Mutating a nanobody against a GntR-type helix-turn-helix protein

The target is an HTH gntR-type domain-containing protein from a Deltaproteobacteria bacterium, possibly a single domain of it: MERISLSEWVYFRLKKAIEGGAIKPGTRLMEVHLARKLGVSRTPVREALLRLVSEGCVKWVPFRGFYVRGEKDGGPLGPQGPARRSP

The starting binder was a 120-residue nanobody: QVQLQESGGGLVQAGGSLRLSCAASGSTSSILVMGWYRQAPGKEREQVAGIINFGTTSYADSVKGRFTISRDNDTVYLQMNSLKPEDTAVYYCAASLPEDDIDSGEPAYWGQGTQVTVSS

Structure prediction before any mutation:
Amino acid sequence: MERISLSEWVYFRLKKAIEGGAIKPGTRLMEVHLARKLGVSRTPVREALLRLVSEGCVKWVPFRGFYVRGEKDGGPLGPQGPARRSP
Amino acid sequence: QVQLQESGGGLVQAGGSLRLSCAASGSTSSILVMGWYRQAPGKEREQVAGIINFGTTSYADSVKGRFTISRDNDTVYLQMNSLKPEDTAVYYCAASLPEDDIDSGEPAYWGQGTQVTVSS
């Protein structure tokens, strides 16, 4: 089996989960949570998420985080906190 | 502690252009995320644009196609074209470092703001 980097390993895991429907559109992908779940540091997670953004699978919202594309997304967070959205 | 200094604001007629700059200083590490917010009188501060590292950008829907964010080292720029009166606001530079929580919904550092006024 060929060696792959941690960021490539994380990328393939996330891409498979998104394309297979295990991670649904609109889901917020948080670096700390994913790093803990996958047993890696935040850096390879960030690299993988940015690759998914470049491919159009994931959307990045400045200072709020990463979201799986495909459904209605909220606007940017207000200054009061994360994840607040207008209905 | 990072300090952010905005410049380039001013008065411009509708349809005109401005370029905002924000220089960051005081950081011992490369800044990870830089961006712009704006706040009109009596309104909540809203996200305008952001750039992570030197490549990935994001824009609020209200400014897509008119505004362009770019970055050179620890200076971020906002090119604002086709300006409208509703773009009138104080524009704030914002930043976070790699060690900051970039998913918290709040930038780690804020500038003091620069006024942009678009007359009809």

The site combined a hydrophobic patch, formed by target L50, W60, P62 and F63, with a charged stretch carrying R28, E31, R42 and R46. The nanobody's CDR2 and framework sat against the patch, CDR1 touched both regions, and CDR3 ran from F63 across the charged residues. Numbering is sequential along each chain and follows no antibody scheme.

Every structure and binding outcome here was computed, with nothing measured experimentally. A script chose the mutations, and each candidate was built on and compared with the best design so far, the incumbent. Mutated positions always belong to the binder.

1. L32P replaced a CDR1 leucine that lay against target R46. The candidate was a poorer predicted binder than the starting design. Proline only grazed R46, and the backbone hydrogen bond from binder P98 to that arginine disappeared. In this setting, the leucine probably helped hold R46 where CDR3 could reach it.

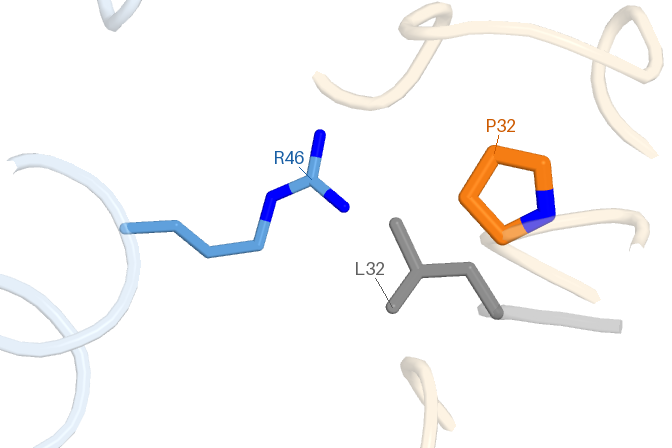
L32P beside target R46, with the old side chain in gray, the new one in orange and target residues in blue. In every panel, a dashed line is a polar contact in that particular model; the text goes by what most predictions agree on, which may be fewer bonds.

2. I51L, S96R and D103E came together. I51 brushed target W60, S96 rested on F63, and D103 touched M30 and hydrogen-bonded with R28 and the backbone of E31, despite lying near E31's like charge. The candidate scored far below the incumbent and could not be placed reliably on the target. Arginine may have been too bulky beside F63, or glutamate too long for the aspartate's hydrogen bonds, but the effects could not be separated.

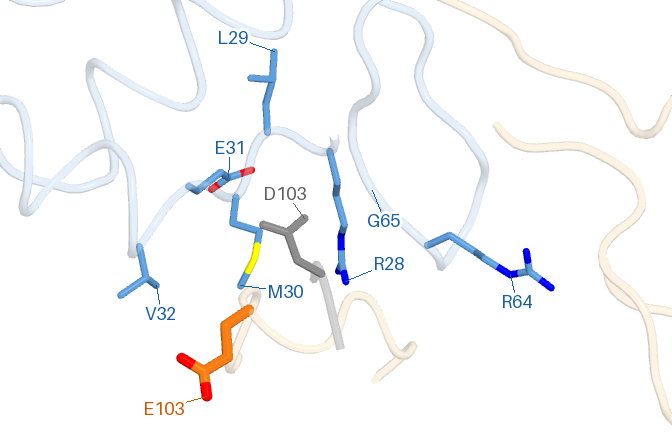
D103E among target residues including R28, M30, E31 and V32.

3. I52L, D103F and P107I changed the isoleucine against target L50 and W60, the hydrogen-bonding aspartate, and a proline against F63. The result was expected to be a much weaker binder, and its position was uncertain. Phenylalanine cannot make aspartate's side-chain hydrogen bonds, although either of the other mutations could also have been responsible.

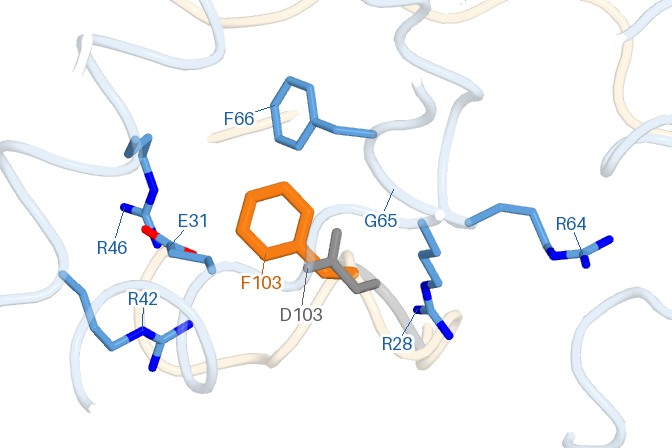
D103F with surrounding target residues, including R28, E31 and R64.

4. E106P altered a CDR3 glutamate that had only marginal contact with target F63. It was predicted to destabilize the complex severely, and no dependable arrangement emerged. With so little contact to lose, the likelier cause was the backbone: proline removes an amide hydrogen and restricts how the loop can turn.

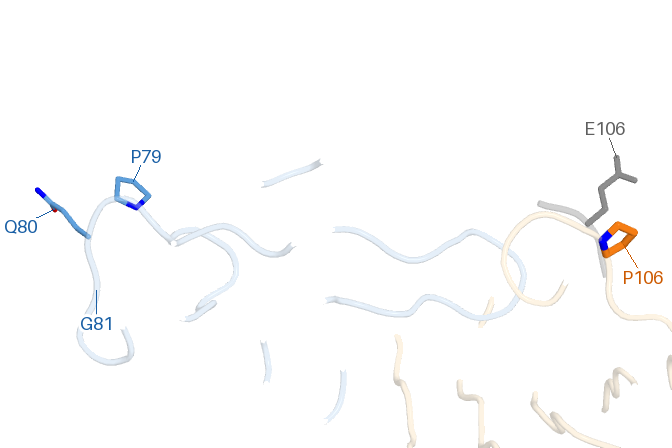
E106P near target P79, Q80 and G81.

5. I51Y, I52W and I102H put rings in place of three isoleucines. I51 skimmed target W60, I52 sat on L50 and W60, and I102 leaned against E31 and R46. This was a far poorer predicted binder, without a well-defined docking. Crowding around W60 was a plausible cause, though no mutation was tested alone.

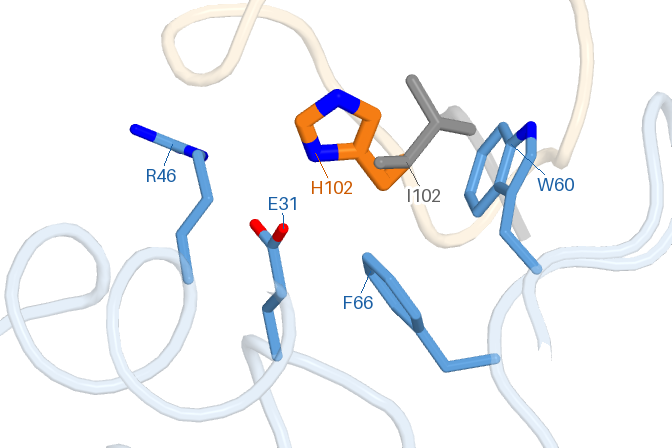
I102H with target E31, R46, W60 and F66.

6. L32W enlarged the leucine next to target R46. The candidate scored below the incumbent, and the model could not settle on its placement. Tryptophan can stack on arginine, but there may have been too little room for it here.

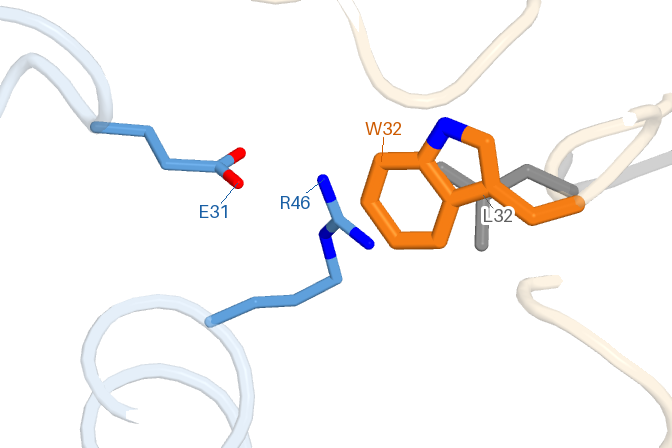
L32W near target E31 and R46.

7. E99Y, D100N and S104I all fell in CDR3. E99 grazed target R42, the D100 backbone hydrogen-bonded to it, and S104 lightly touched R28 and F63. A much weaker binder was expected, and the modelled complex was unreliable. Removing two negative charges near an arginine-rich surface may have cost attraction, though S104I could have disturbed the loop as well.

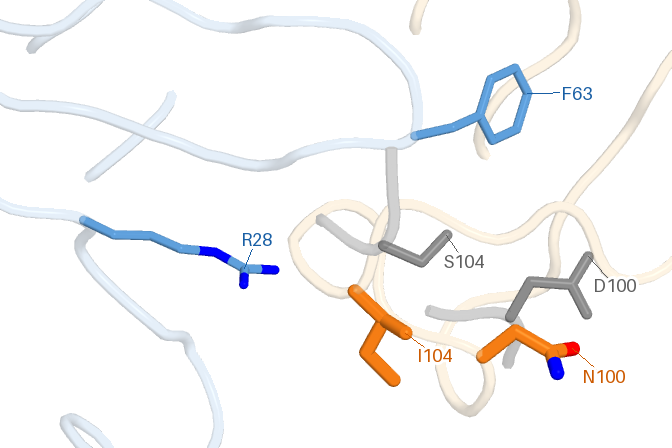
S104I and D100N, with target R28 and F63.

8. G55S, S96L and P98E were combined. G55 had no consistent target contact, S96 lay on F63, and the P98 backbone hydrogen-bonded to R46. The candidate was a better predicted binder and became the incumbent. The nanobody shifted on the target, with L96 against F63, the E98 backbone bonded to R42, and S55 still making no lasting contact. Binder D103 gained packing against target E31 and a hydrogen bond to the V32 backbone, while binder E106 formed a backbone-to-backbone hydrogen bond with F63. Leucine plausibly suited the aromatic ring and glutamate the arginines, but the credit belonged to the set.

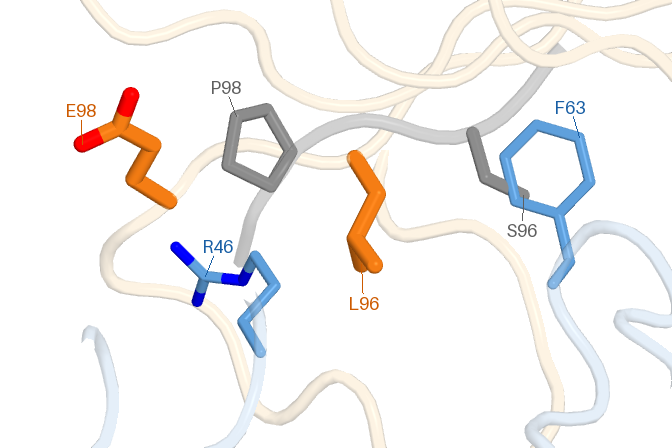
P98E and S96L with target R46 and F63.

9. I52A trimmed the CDR2 side chain that covered target L50 and W60. The candidate scored far below the new incumbent and had no trustworthy placement. A methyl group probably left too much of this hydrophobic surface unfilled.

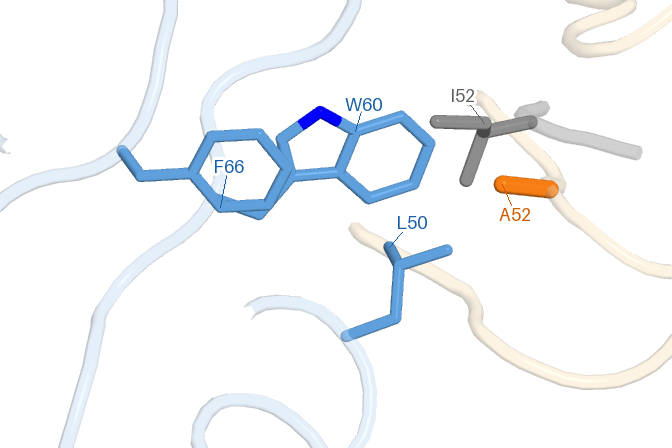
I52A facing target L50, W60 and F66.

10. L32P was tried again, now alongside S55, L96 and E98, with the leucine still against target R46. This time it was predicted to stabilize the complex, and it was carried forward. Proline again touched R46 only lightly, but binder E98 gained a salt bridge to that arginine, and binder N53 came to rest on target L50. The P98 hydrogen bond lost in the first candidate was no longer at stake, and the smaller side chain may have let R46 meet the glutamate.

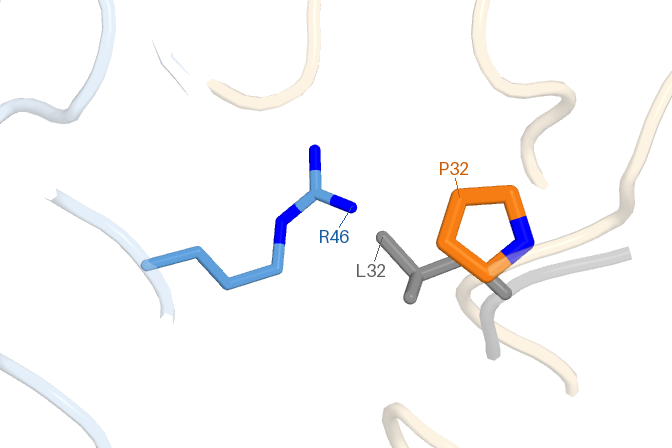
L32P next to target R46.

11. S104G removed a CDR3 side chain that just reached target R28. The candidate was expected to be a far weaker binder. Glycine kept that light touch and also grazed F63, while binder G105 gained a backbone hydrogen bond with F63, so the contacts did not explain the result. Consecutive glycines may have left the loop too flexible.

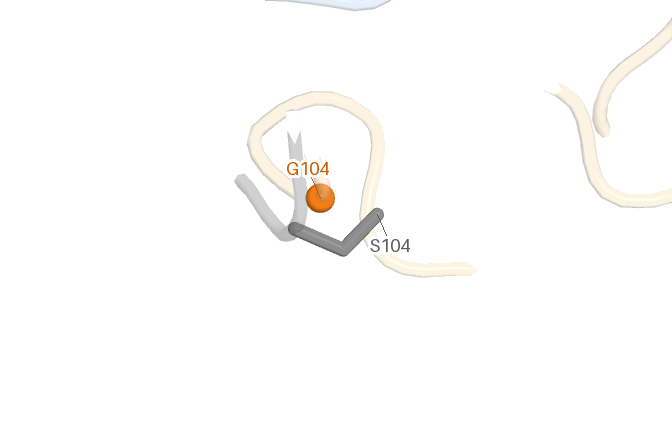
S104G, with no target residue close enough to be drawn.

12. P32T, D101M and I102R replaced a proline in light contact with target R46, an aspartate that brushed target V32, and an isoleucine against E31. The candidate scored far below the incumbent, with no convincing docking. Arginine might have paired with E31, but it also brought positive charge near R42 and R46 just as an acid was removed. That was one possible cause among the three mutations.

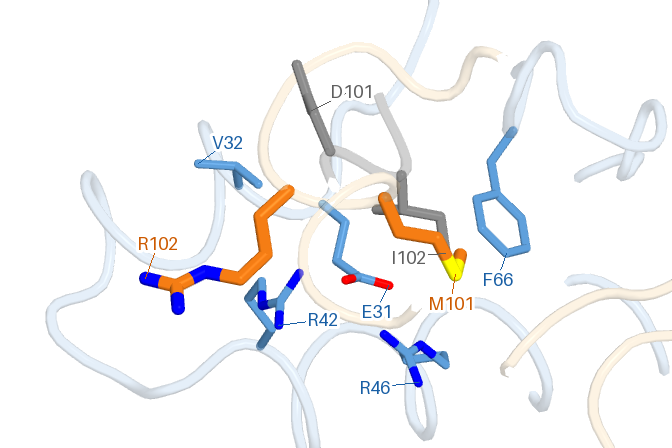
I102R and D101M laid onto the incumbent's pose, with target E31, V32, R42, R46 and F66.

13. I52V, A94V and D101I were introduced together. I52 by now contacted target R46 as well as L50 and W60, A94 sat against F63, and D101 grazed V32. The combination was predicted to destabilize the complex greatly and left the nanobody's position unresolved. Lost packing at 52, crowding at 94 and lost charge at 101 were all possible reasons.

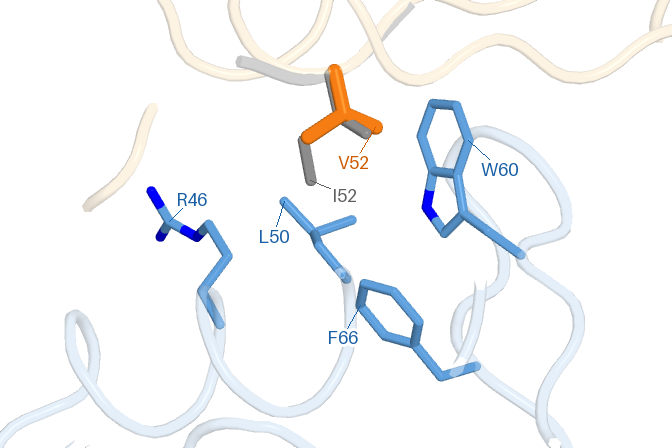
I52V laid onto the incumbent's pose, with target R46, L50, W60 and F66.

14. E98N changed the glutamate that formed salt bridges with target R42 and R46 and hydrogen-bonded to R42 through its backbone. It gave a far poorer predicted binder. Asparagine kept the backbone bond, and binder G105 gained one with F63, but the salt bridges were gone. Either the glutamate's charge or its reach seemed to matter.

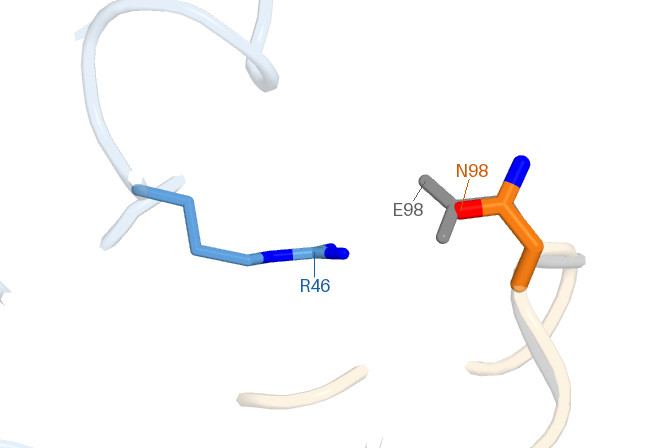
E98N near target R46, with the earlier binder laid onto the new pose.

15. E98Q kept the length of that same glutamate but removed the charge it presented to target R42 and R46. This candidate also scored far below the incumbent, and it could not be docked with confidence. Because glutamine is so close to glutamate in shape, the two amide variants together pointed to the negative charge as the important feature.

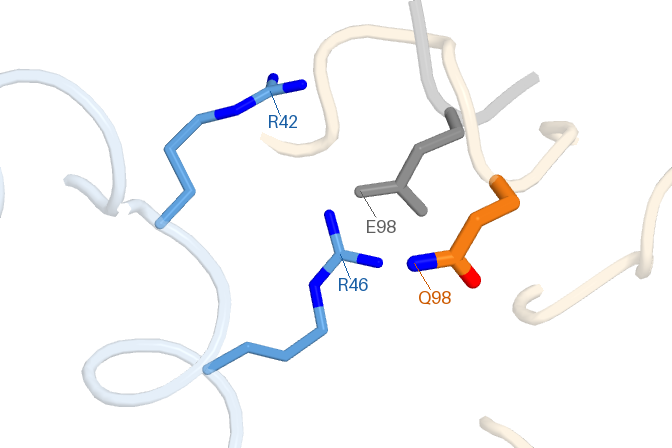
E98Q with target R42 and R46.

16. I52V, alone this time, took one carbon from the side chain against target R46, L50 and W60. The candidate was expected to be a much weaker binder and had no reliable binding geometry. Together with the alanine variant, this suggested that the site needed isoleucine's full reach. This mutation could also have accounted for candidate 13 by itself.

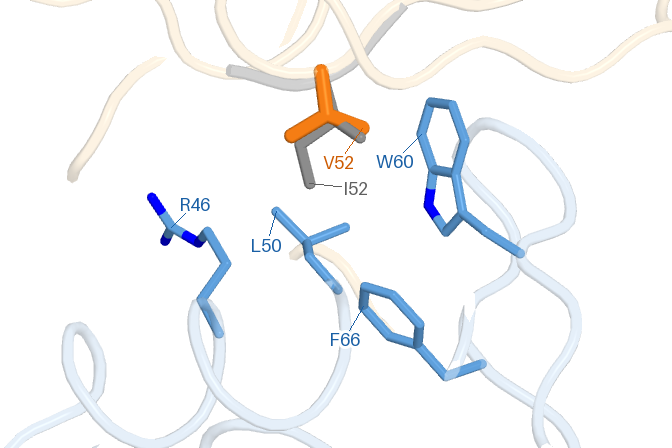
I52V on the incumbent's pose, beside target R46, L50, W60 and F66.

17. G50N, T56Y and A94P altered a glycine that skimmed target W60 and P62, a threonine on L50, and the alanine on F63. The candidate scored far below the incumbent. The nanobody moved, putting N50 on target W60, Y56 on target S54, and P94 on W60 and P62. Binder Y37 now touched P62 and hydrogen-bonded to the W60 backbone, and the binder's L97 backbone bonded to R46. However, binder V33 and Y37 both left F63, and Q47 left P62. The new contacts apparently did not make up for uncovering F63.

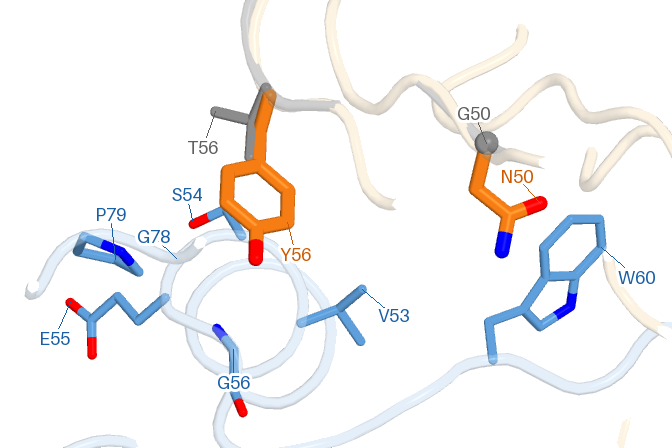
T56Y and G50N with target residues including V53, S54 and W60, the earlier binder laid onto the new pose.

18. P107L replaced the CDR3 proline resting on target F63. It was predicted to destabilize the complex strongly, and the placement became doubtful. Leucine is also hydrophobic, so the proline's compact ring or its hold on the backbone was probably what counted.

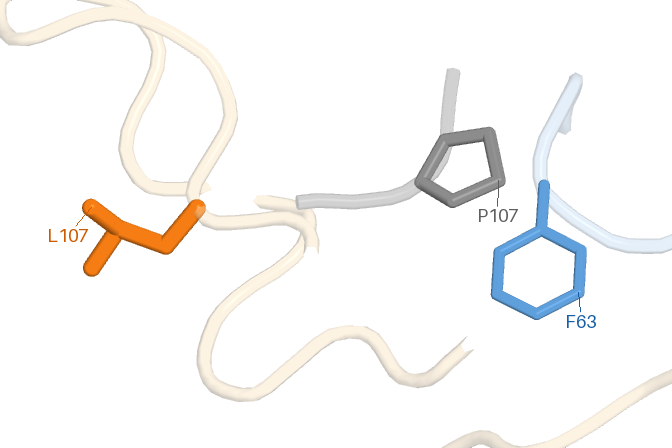
P107L laid onto the incumbent's pose, beside target F63.

19. L97S changed a CDR3 leucine with no persistent target contact. The candidate was a better predicted binder and became the incumbent. Serine made no stable contact either, but binder P32 now sat more closely against target R46. The effect was presumably indirect, perhaps because a smaller side chain let CDR1 and CDR3 settle differently.

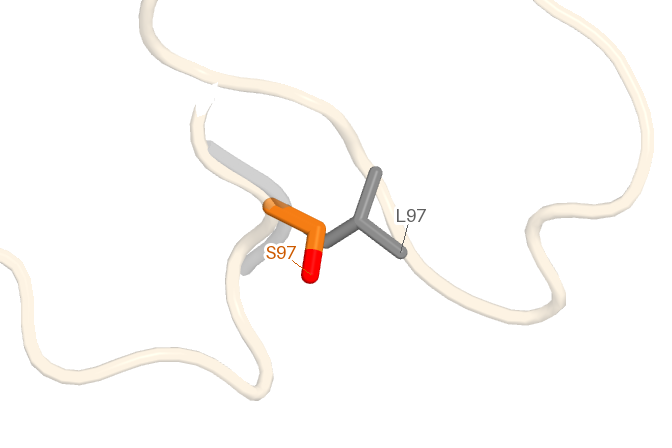
L97S, with no target residue near enough to be shown.

The best design overall was candidate 19, carrying L32P, G55S, S96L, L97S and P98E. It scored far above the starting nanobody, although its predicted interface was only moderately confident.

Its sequence was: QVQLQESGGGLVQAGGSLRLSCAASGSTSSIPVMGWYRQAPGKEREQVAGIINFSTTSYADSVKGRFTISRDNDTVYLQMNSLKPEDTAVYYCAALSEEDDIDSGEPAYWGQGTQVTVSS

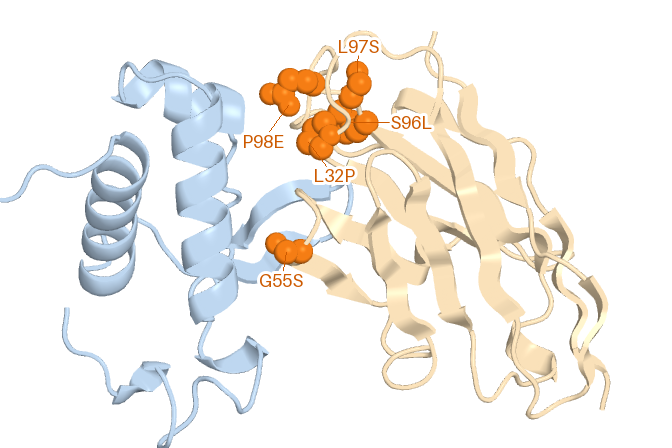
The whole final complex, with the target in pale blue, the binder in pale orange and the side chains that differ from the start as orange spheres.

The predictions favored a binder that covered the hydrophobic patch closely. Target F63 was enclosed by binder V33, Y37, A94, L96 and P107, with a backbone hydrogen bond from E106. Target L50 and W60 called for isoleucine at binder position 52, supported by N53 and T56 on L50 and by V33 and S58 on W60, while Q47 and S58 met P62.

On the charged side, the predictions favored glutamate at binder position 98, paired with target R42 and R46 despite the nearby like charge of E31. Proline at 32 helped only in the design that already carried this glutamate and its companion mutations, and serine was preferred to leucine at 97. Binder I102 lay against target E31, and D103 hydrogen-bonded with R28 and the backbone of E31 and V32, though neither position was tested alone.

The changes to avoid, on these predictions, were shortening I52, neutralizing E98, placing tryptophan at 32, and moving the binder off F63. The end of CDR3 was also best left intact, since glycine at 104, proline at 106 and leucine at 107 each brought a large loss in predicted binding.